Swap by swap: a nanobody against RelE

The target is the RelE toxin of the bacterial RelE/RelB toxin-antitoxin system.

Target sequence: MFGATNYGITIVELRSFQNDADKIFDEQEREDLSDFISANPVFGDVIPGTGGIRKLRWRARGSGKRGGARVIYYFRDLNMPVFLLAVYAKGEKMNLTMHERELMQRVVETLVREQAARSIYRLAALRDPA

Starting nanobody, numbered sequentially along the chain: QVQLQESGGGLVQPGGSLRLSCAASGFTVSNSDLSWVRQAPGEGREWVSSIIGPGGNIYYADSVKGRFTIARDNVKNTLYLLMDSLKSDDTAVYYCARLLNVFTYRVDSWGQGTQVTVSS

All structures here are computed, and every effect on binding is a prediction that no experiment has checked.

1. The first candidate makes the swap Y59E in the nanobody's CDR2 loop and ranks worse than the starting design, which remains the reference, meaning the best design so far. Tyr59 lies against target Leu103, Arg106 and Val107 and hydrogen-bonds to Thr110 on the same helix. Glutamate keeps only the Leu103 and Arg106 contacts. The pose shifts, drawing binder Trp47 and Ser50 off target Leu103. A negative charge beside an arginine looks attractive, but it apparently cannot replace the ring's broad surface and reach.

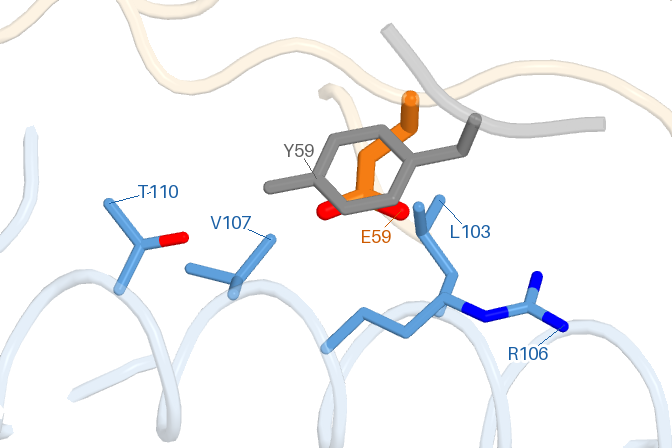
Y59E, with the old side chain in gray, the new one in orange, and target Leu103, Arg106, Val107 and Thr110 in blue. Only one of the repeated predictions is pictured each time, with dashes for its possible hydrogen bonds; only those that persist from model to model count as bonds in the text.

2. N101H, in CDR3, ranks far worse. Binder Asn101 hydrogen-bonds to target Asp20 and to the backbone of Leu85, which lies in a strand. With histidine there, the nanobody cannot be placed reliably on the target. A backbone partner has little freedom to adjust, so the larger ring probably fails to reproduce the geometry of the small amide.

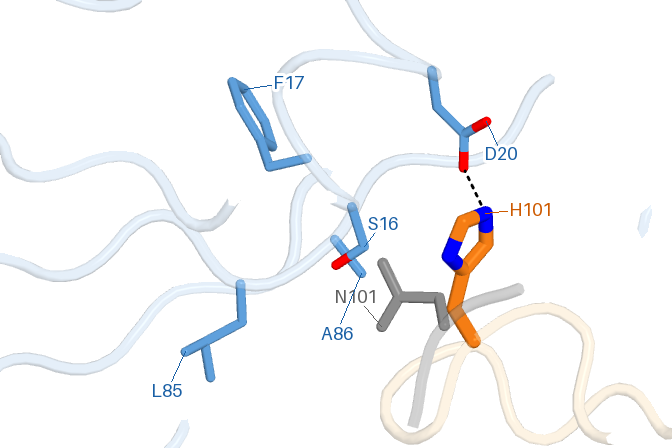
N101H beside target Ser16, Phe17, Asp20, Leu85 and Ala86.

3. The CDR2 pair S50L/Y59T ranks far below the reference. Binder Ser50 and Tyr59 both touch target Leu103 beforehand, and afterward no dependable complex emerges. Leucine might crowd the space that serine occupies, while threonine might be too short to cover the helix as tyrosine does. Because the swaps come together, their effects cannot be separated.

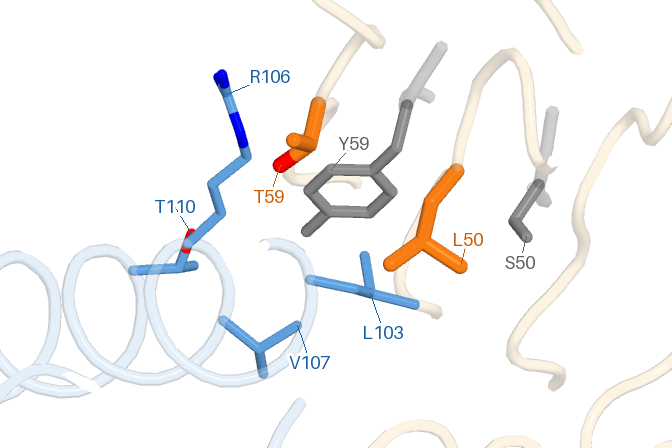
S50L/Y59T with target Leu103, Arg106, Val107 and Thr110.

4. Combining swaps in CDR2 and CDR3, P54Y/F103V ranks much worse. Binder Pro54 only grazes target Arg15, whereas Phe103 sits among the target's hydrophobic Leu14, Leu85, Val107 and Val108. The new pose is too uncertain to interpret. Shrinking phenylalanine to valine plausibly leaves this patch underfilled, although exchanging a rigid proline for a bulky tyrosine could also disturb CDR2.

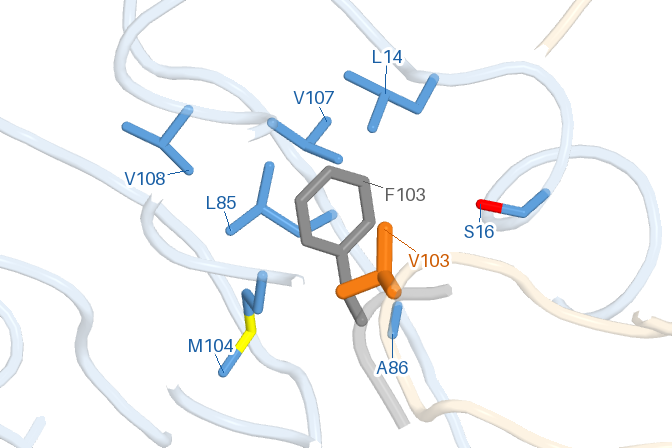
F103V among target residues including Leu14, Leu85, Met104, Val107 and Val108.

5. Y105F/R106K, in CDR3, ranks better and becomes the reference. Phe105 meets target Glu100 and Leu103 just as tyrosine did, so those contacts do not need the hydroxyl. At binder position 106 the positive charge stays but changes partner: arginine forms a salt bridge with target Glu92, and lysine forms one with Asp20. Binder Phe103 also gains contact with target Ile53 and Met104. The loop may be settling more snugly, though neither swap can take the credit alone.

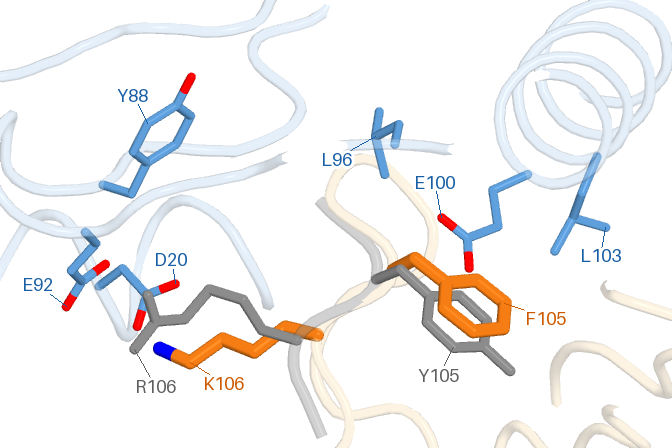
Y105F/R106K with target residues including Asp20, Glu92, Glu100 and Leu103.

6. Against this new reference, the CDR2 pair N57L/I58T ranks far worse. Binder Asn57 only brushes target Thr110 and Glu114, while leucine rests against Val107 and Thr110. Binder position 58 has no lasting target contact in either form. The nanobody shifts, gaining hydrogen bonds from its CDR3 backbone to target Ser16 and Asn19, but its framework residues Glu46 and Trp47 leave target His99. The local gains seem to come at the expense of the overall fit.

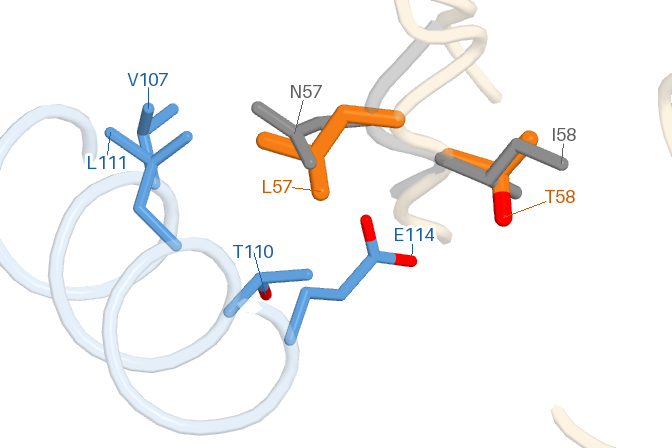
N57L/I58T near target Val107, Thr110, Leu111 and Glu114, with the old binder laid onto the new pose.

7. The single swap N57Y also ranks far worse. Like leucine, tyrosine reaches target Val107 and Thr110, and the pose changes in a similar way: binder Glu46 loses target His99, and binder Trp47 loses both His99 and Glu102. Binder Ile58 is untouched this time, so a change at position 57 is enough to move the nanobody. A more hydrophobic side chain here may seek out Val107 and pull the framework out of position.

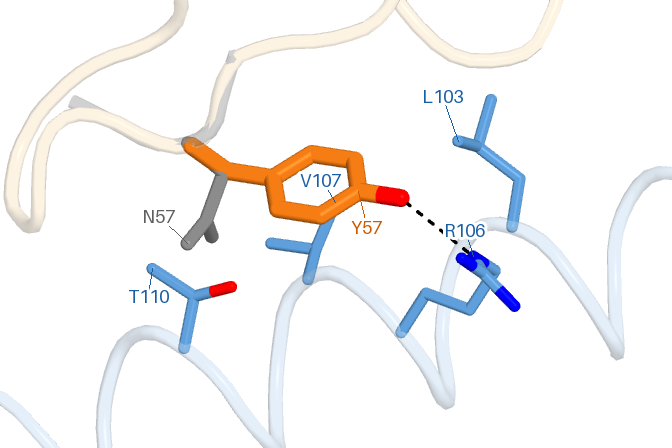
N57Y near target Leu103, Arg106, Val107 and Thr110, with the old binder superimposed on the new pose.

8. With N57R, the ranking is essentially unchanged, and the swap is not kept. Arginine lies along target Thr110 and forms a salt bridge with Glu114, while binder Phe103 loses target Ile53. Since arginine is large, size alone is unlikely to explain the leucine and tyrosine results. The position seems to tolerate a strongly polar group directed toward Glu114, yet the added salt bridge brings no net predicted benefit.

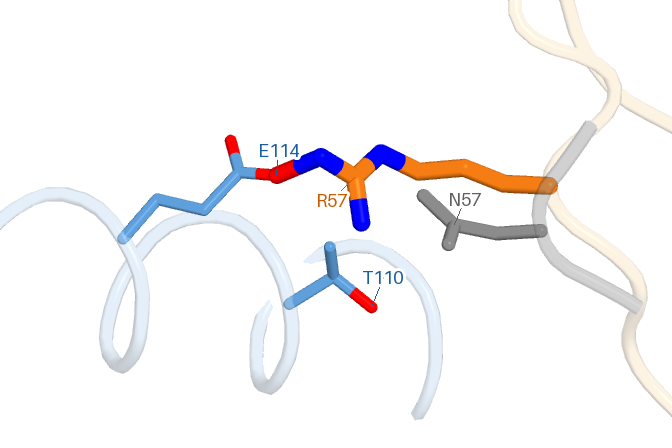
N57R beside target Thr110 and Glu114.

9. Back in CDR3, N101S/V102L ranks worse. In the reference, binder Asn101 hydrogen-bonds to target Ser16 and the Leu85 backbone. The shorter serine makes neither bond and has only glancing contact with Asp20 and Ala86. Binder Leu102 keeps valine's contacts with target Leu103 and Val107, but neighboring Phe103 loses target Val108. The missing hydrogen bonds are a likely cause, though this pair alone cannot establish that.

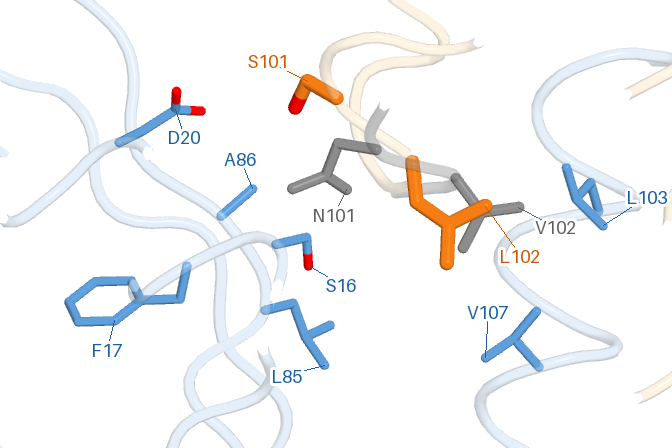
N101S/V102L with target residues including Ser16, Asp20, Leu85, Leu103 and Val107.

10. N101S by itself ranks far worse than the reference. Serine again lacks the hydrogen bonds and merely skims target Ala86, while binder Thr104 loses target Tyr88. This isolates the cost of replacing Asn101 and suggests that polarity is insufficient without the amide's length and shape. The milder decline in candidate 9 hints that V102L partly compensates when serine is present, although leucine's contacts do not show how.

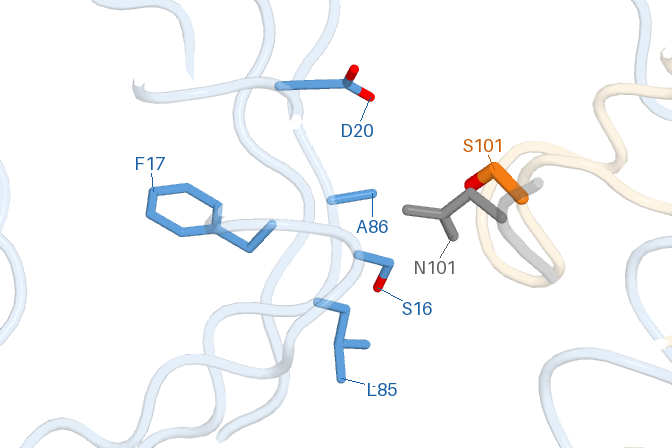
N101S beside target Ser16, Phe17, Asp20, Leu85 and Ala86.

11. The CDR2 swap I52P ranks much worse. Binder Ile52 has no persistent target contact in the reference, yet with proline the complex has no trustworthy arrangement. Direct contacts do not explain this. Proline restricts the backbone and removes its amide hydrogen, so it may distort the loop that positions binder Ser50 and Tyr59.

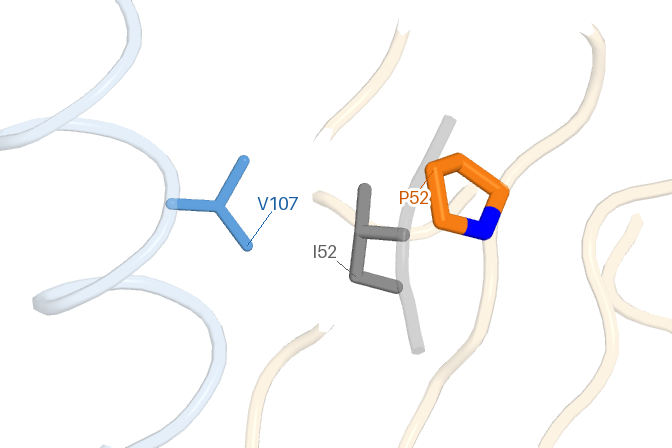
I52P near target Val107.

12. T104I, in CDR3, ranks better and is carried forward with Y105F/R106K as the reference. Binder Thr104 touches target Tyr88 and Met94, and isoleucine keeps both while adding Ala86. Both side chains branch close to the backbone, but isoleucine is larger and has no hydroxyl, which probably suits this mostly nonpolar patch. Elsewhere, binder Ile52 gains target Val107, while Trp47 loses target Glu102 and Phe103 loses target Ile53.

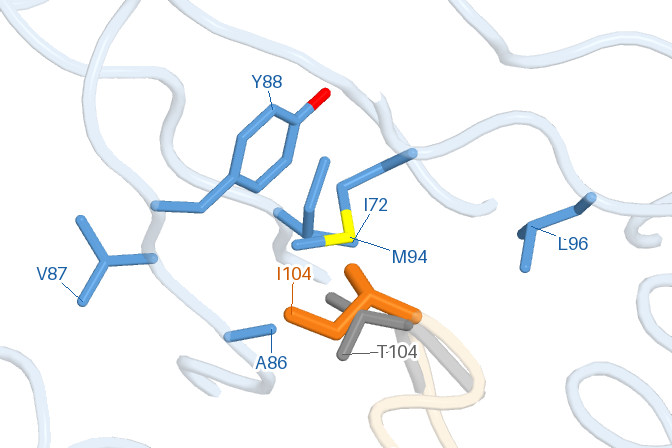
T104I among target Ile72, Ala86, Val87, Tyr88, Met94 and Leu96.

13. The candidate carrying V102I/I104T ranks far worse. Restoring threonine gives up target Ala86, and binder Ile102 touches target Leu103 without keeping valine's contact with Val107. Binder Asn101 also loses its hydrogen bond to target Ser16, and Ser50 and Ile52 come away from the target helix. New contacts with target Glu102 and Thr110 evidently do not compensate. Undoing a favorable swap probably explains part of the decline, and isoleucine's shape at position 102 may add to it.

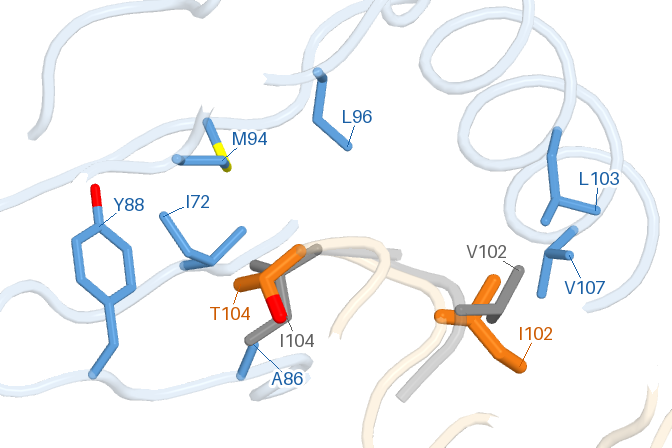
V102I/I104T with target residues including Ala86, Tyr88, Met94, Leu103 and Val107.

14. N101L/I104F ranks far below the reference. Before the swaps, binder Asn101 bonds to target Ser16 and Leu85, and Ile104 nestles against target Ala86, Tyr88 and Met94. Afterward, the nanobody has no reliable placement. Leucine is close to asparagine in size, but its side chain cannot hydrogen-bond, which fits the other results at position 101. Phenylalanine may be too bulky at position 104, but this pair leaves that open.

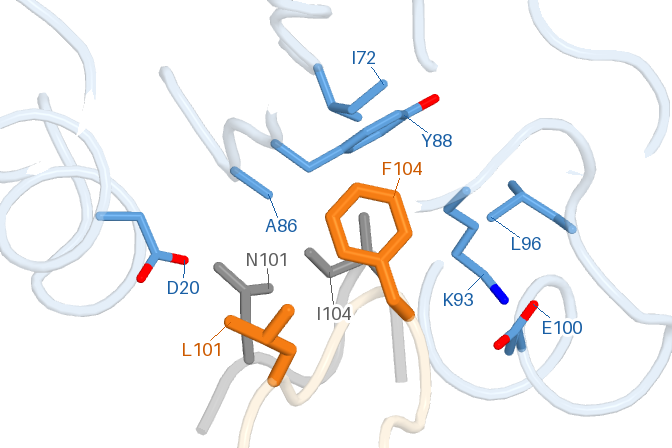
N101L/I104F with target residues including Asp20, Ile72, Ala86, Tyr88 and Leu96.

15. In CDR2, S50Y ranks much worse. Serine and tyrosine both contact target Leu103, so the ring finds no new partner, and binder Ile52 loses target Val107. That small change hardly accounts for so large a drop. Crowding is a reasonable guess, and it would also fit the leucine tried here in candidate 3.

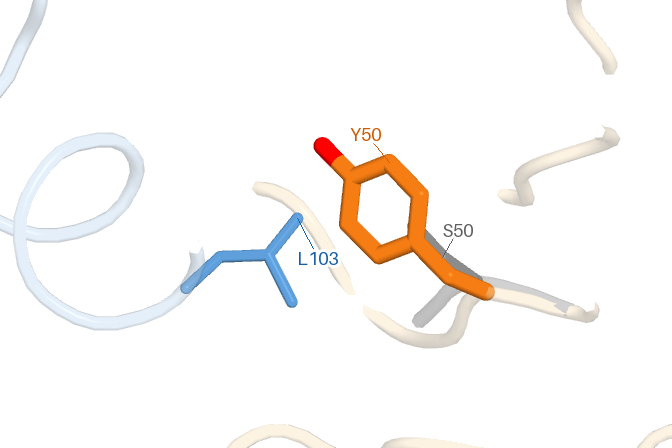
S50Y beside target Leu103.

16. Y59H/F105Y, spanning CDR2 and CDR3, ranks far worse and leaves the reference in place. Histidine still covers target Leu103, Arg106 and Val107 but lacks tyrosine's hydrogen bond to Thr110. Binder Tyr105 retains the contacts with target Glu100 and Leu103, and binder Trp47 regains target Glu102. The cost could come from the lost bond, from returning a hydroxyl to position 105, or from both.

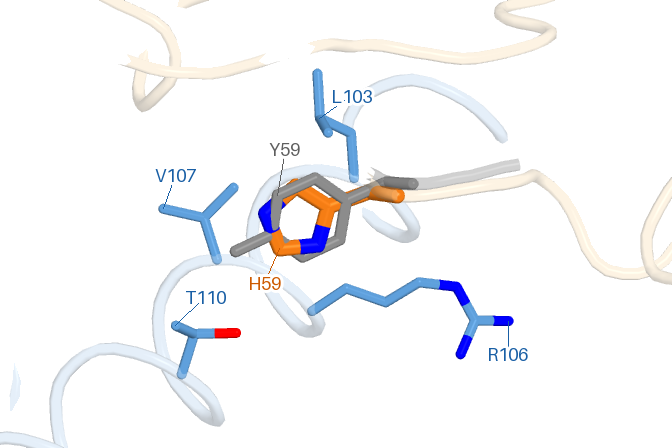
Y59H with target Leu103, Arg106, Val107 and Thr110.

The best design overall is candidate 12, which carries T104I/Y105F/R106K. It ranks far better than the starting nanobody, and its interface is predicted with confidence.

Final sequence: QVQLQESGGGLVQPGGSLRLSCAASGFTVSNSDLSWVRQAPGEGREWVSSIIGPGGNIYYADSVKGRFTIARDNVKNTLYLLMDSLKSDDTAVYYCARLLNVFIFKVDSWGQGTQVTVSS

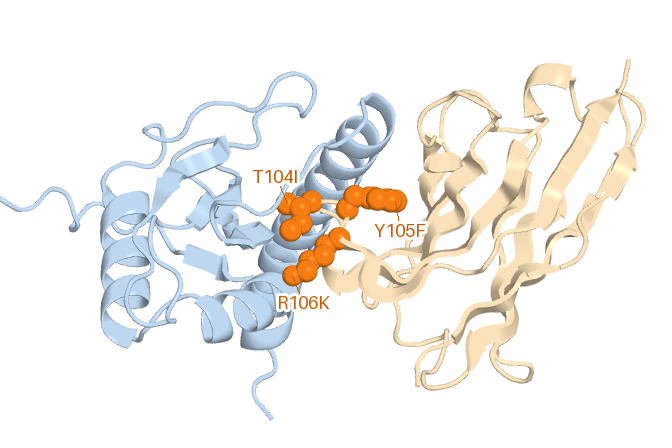
The final complex, with the target in pale blue, the nanobody in pale orange, and the side chains changed by T104I/Y105F/R106K as orange spheres.

Against RelE, the predictions favor a CDR3 that combines a precise polar anchor with a hydrophobic run. The anchor is Asn101, bonded to target Ser16 and the Leu85 backbone. Binder Val102 and Phe105 flank target Leu103, while binder Phe103 fills the patch of target Leu14, Leu85, Met104, Val107 and Val108. Isoleucine at binder position 104, against target Ala86, Tyr88 and Met94, is the one gain traced to a single swap. Binder Lys106 pairs with target Asp20 and is favored in combination with Phe105.

Along the target helix, the predictions favor a small residue at binder position 50, tyrosine at 59 for its ring and its bond to target Thr110, and asparagine or arginine at 57, facing target Glu114. They also favor keeping framework Glu46 and Trp47 against target His99. They argue against replacing Asn101, shrinking Tyr59 or Phe103, adding bulk at 50, and placing proline at 52 or a hydrophobic side chain at 57, though the evidence on Phe103 comes only from a paired swap. An added contact seems to help only when the nanobody keeps its overall pose and its key hydrogen bonds.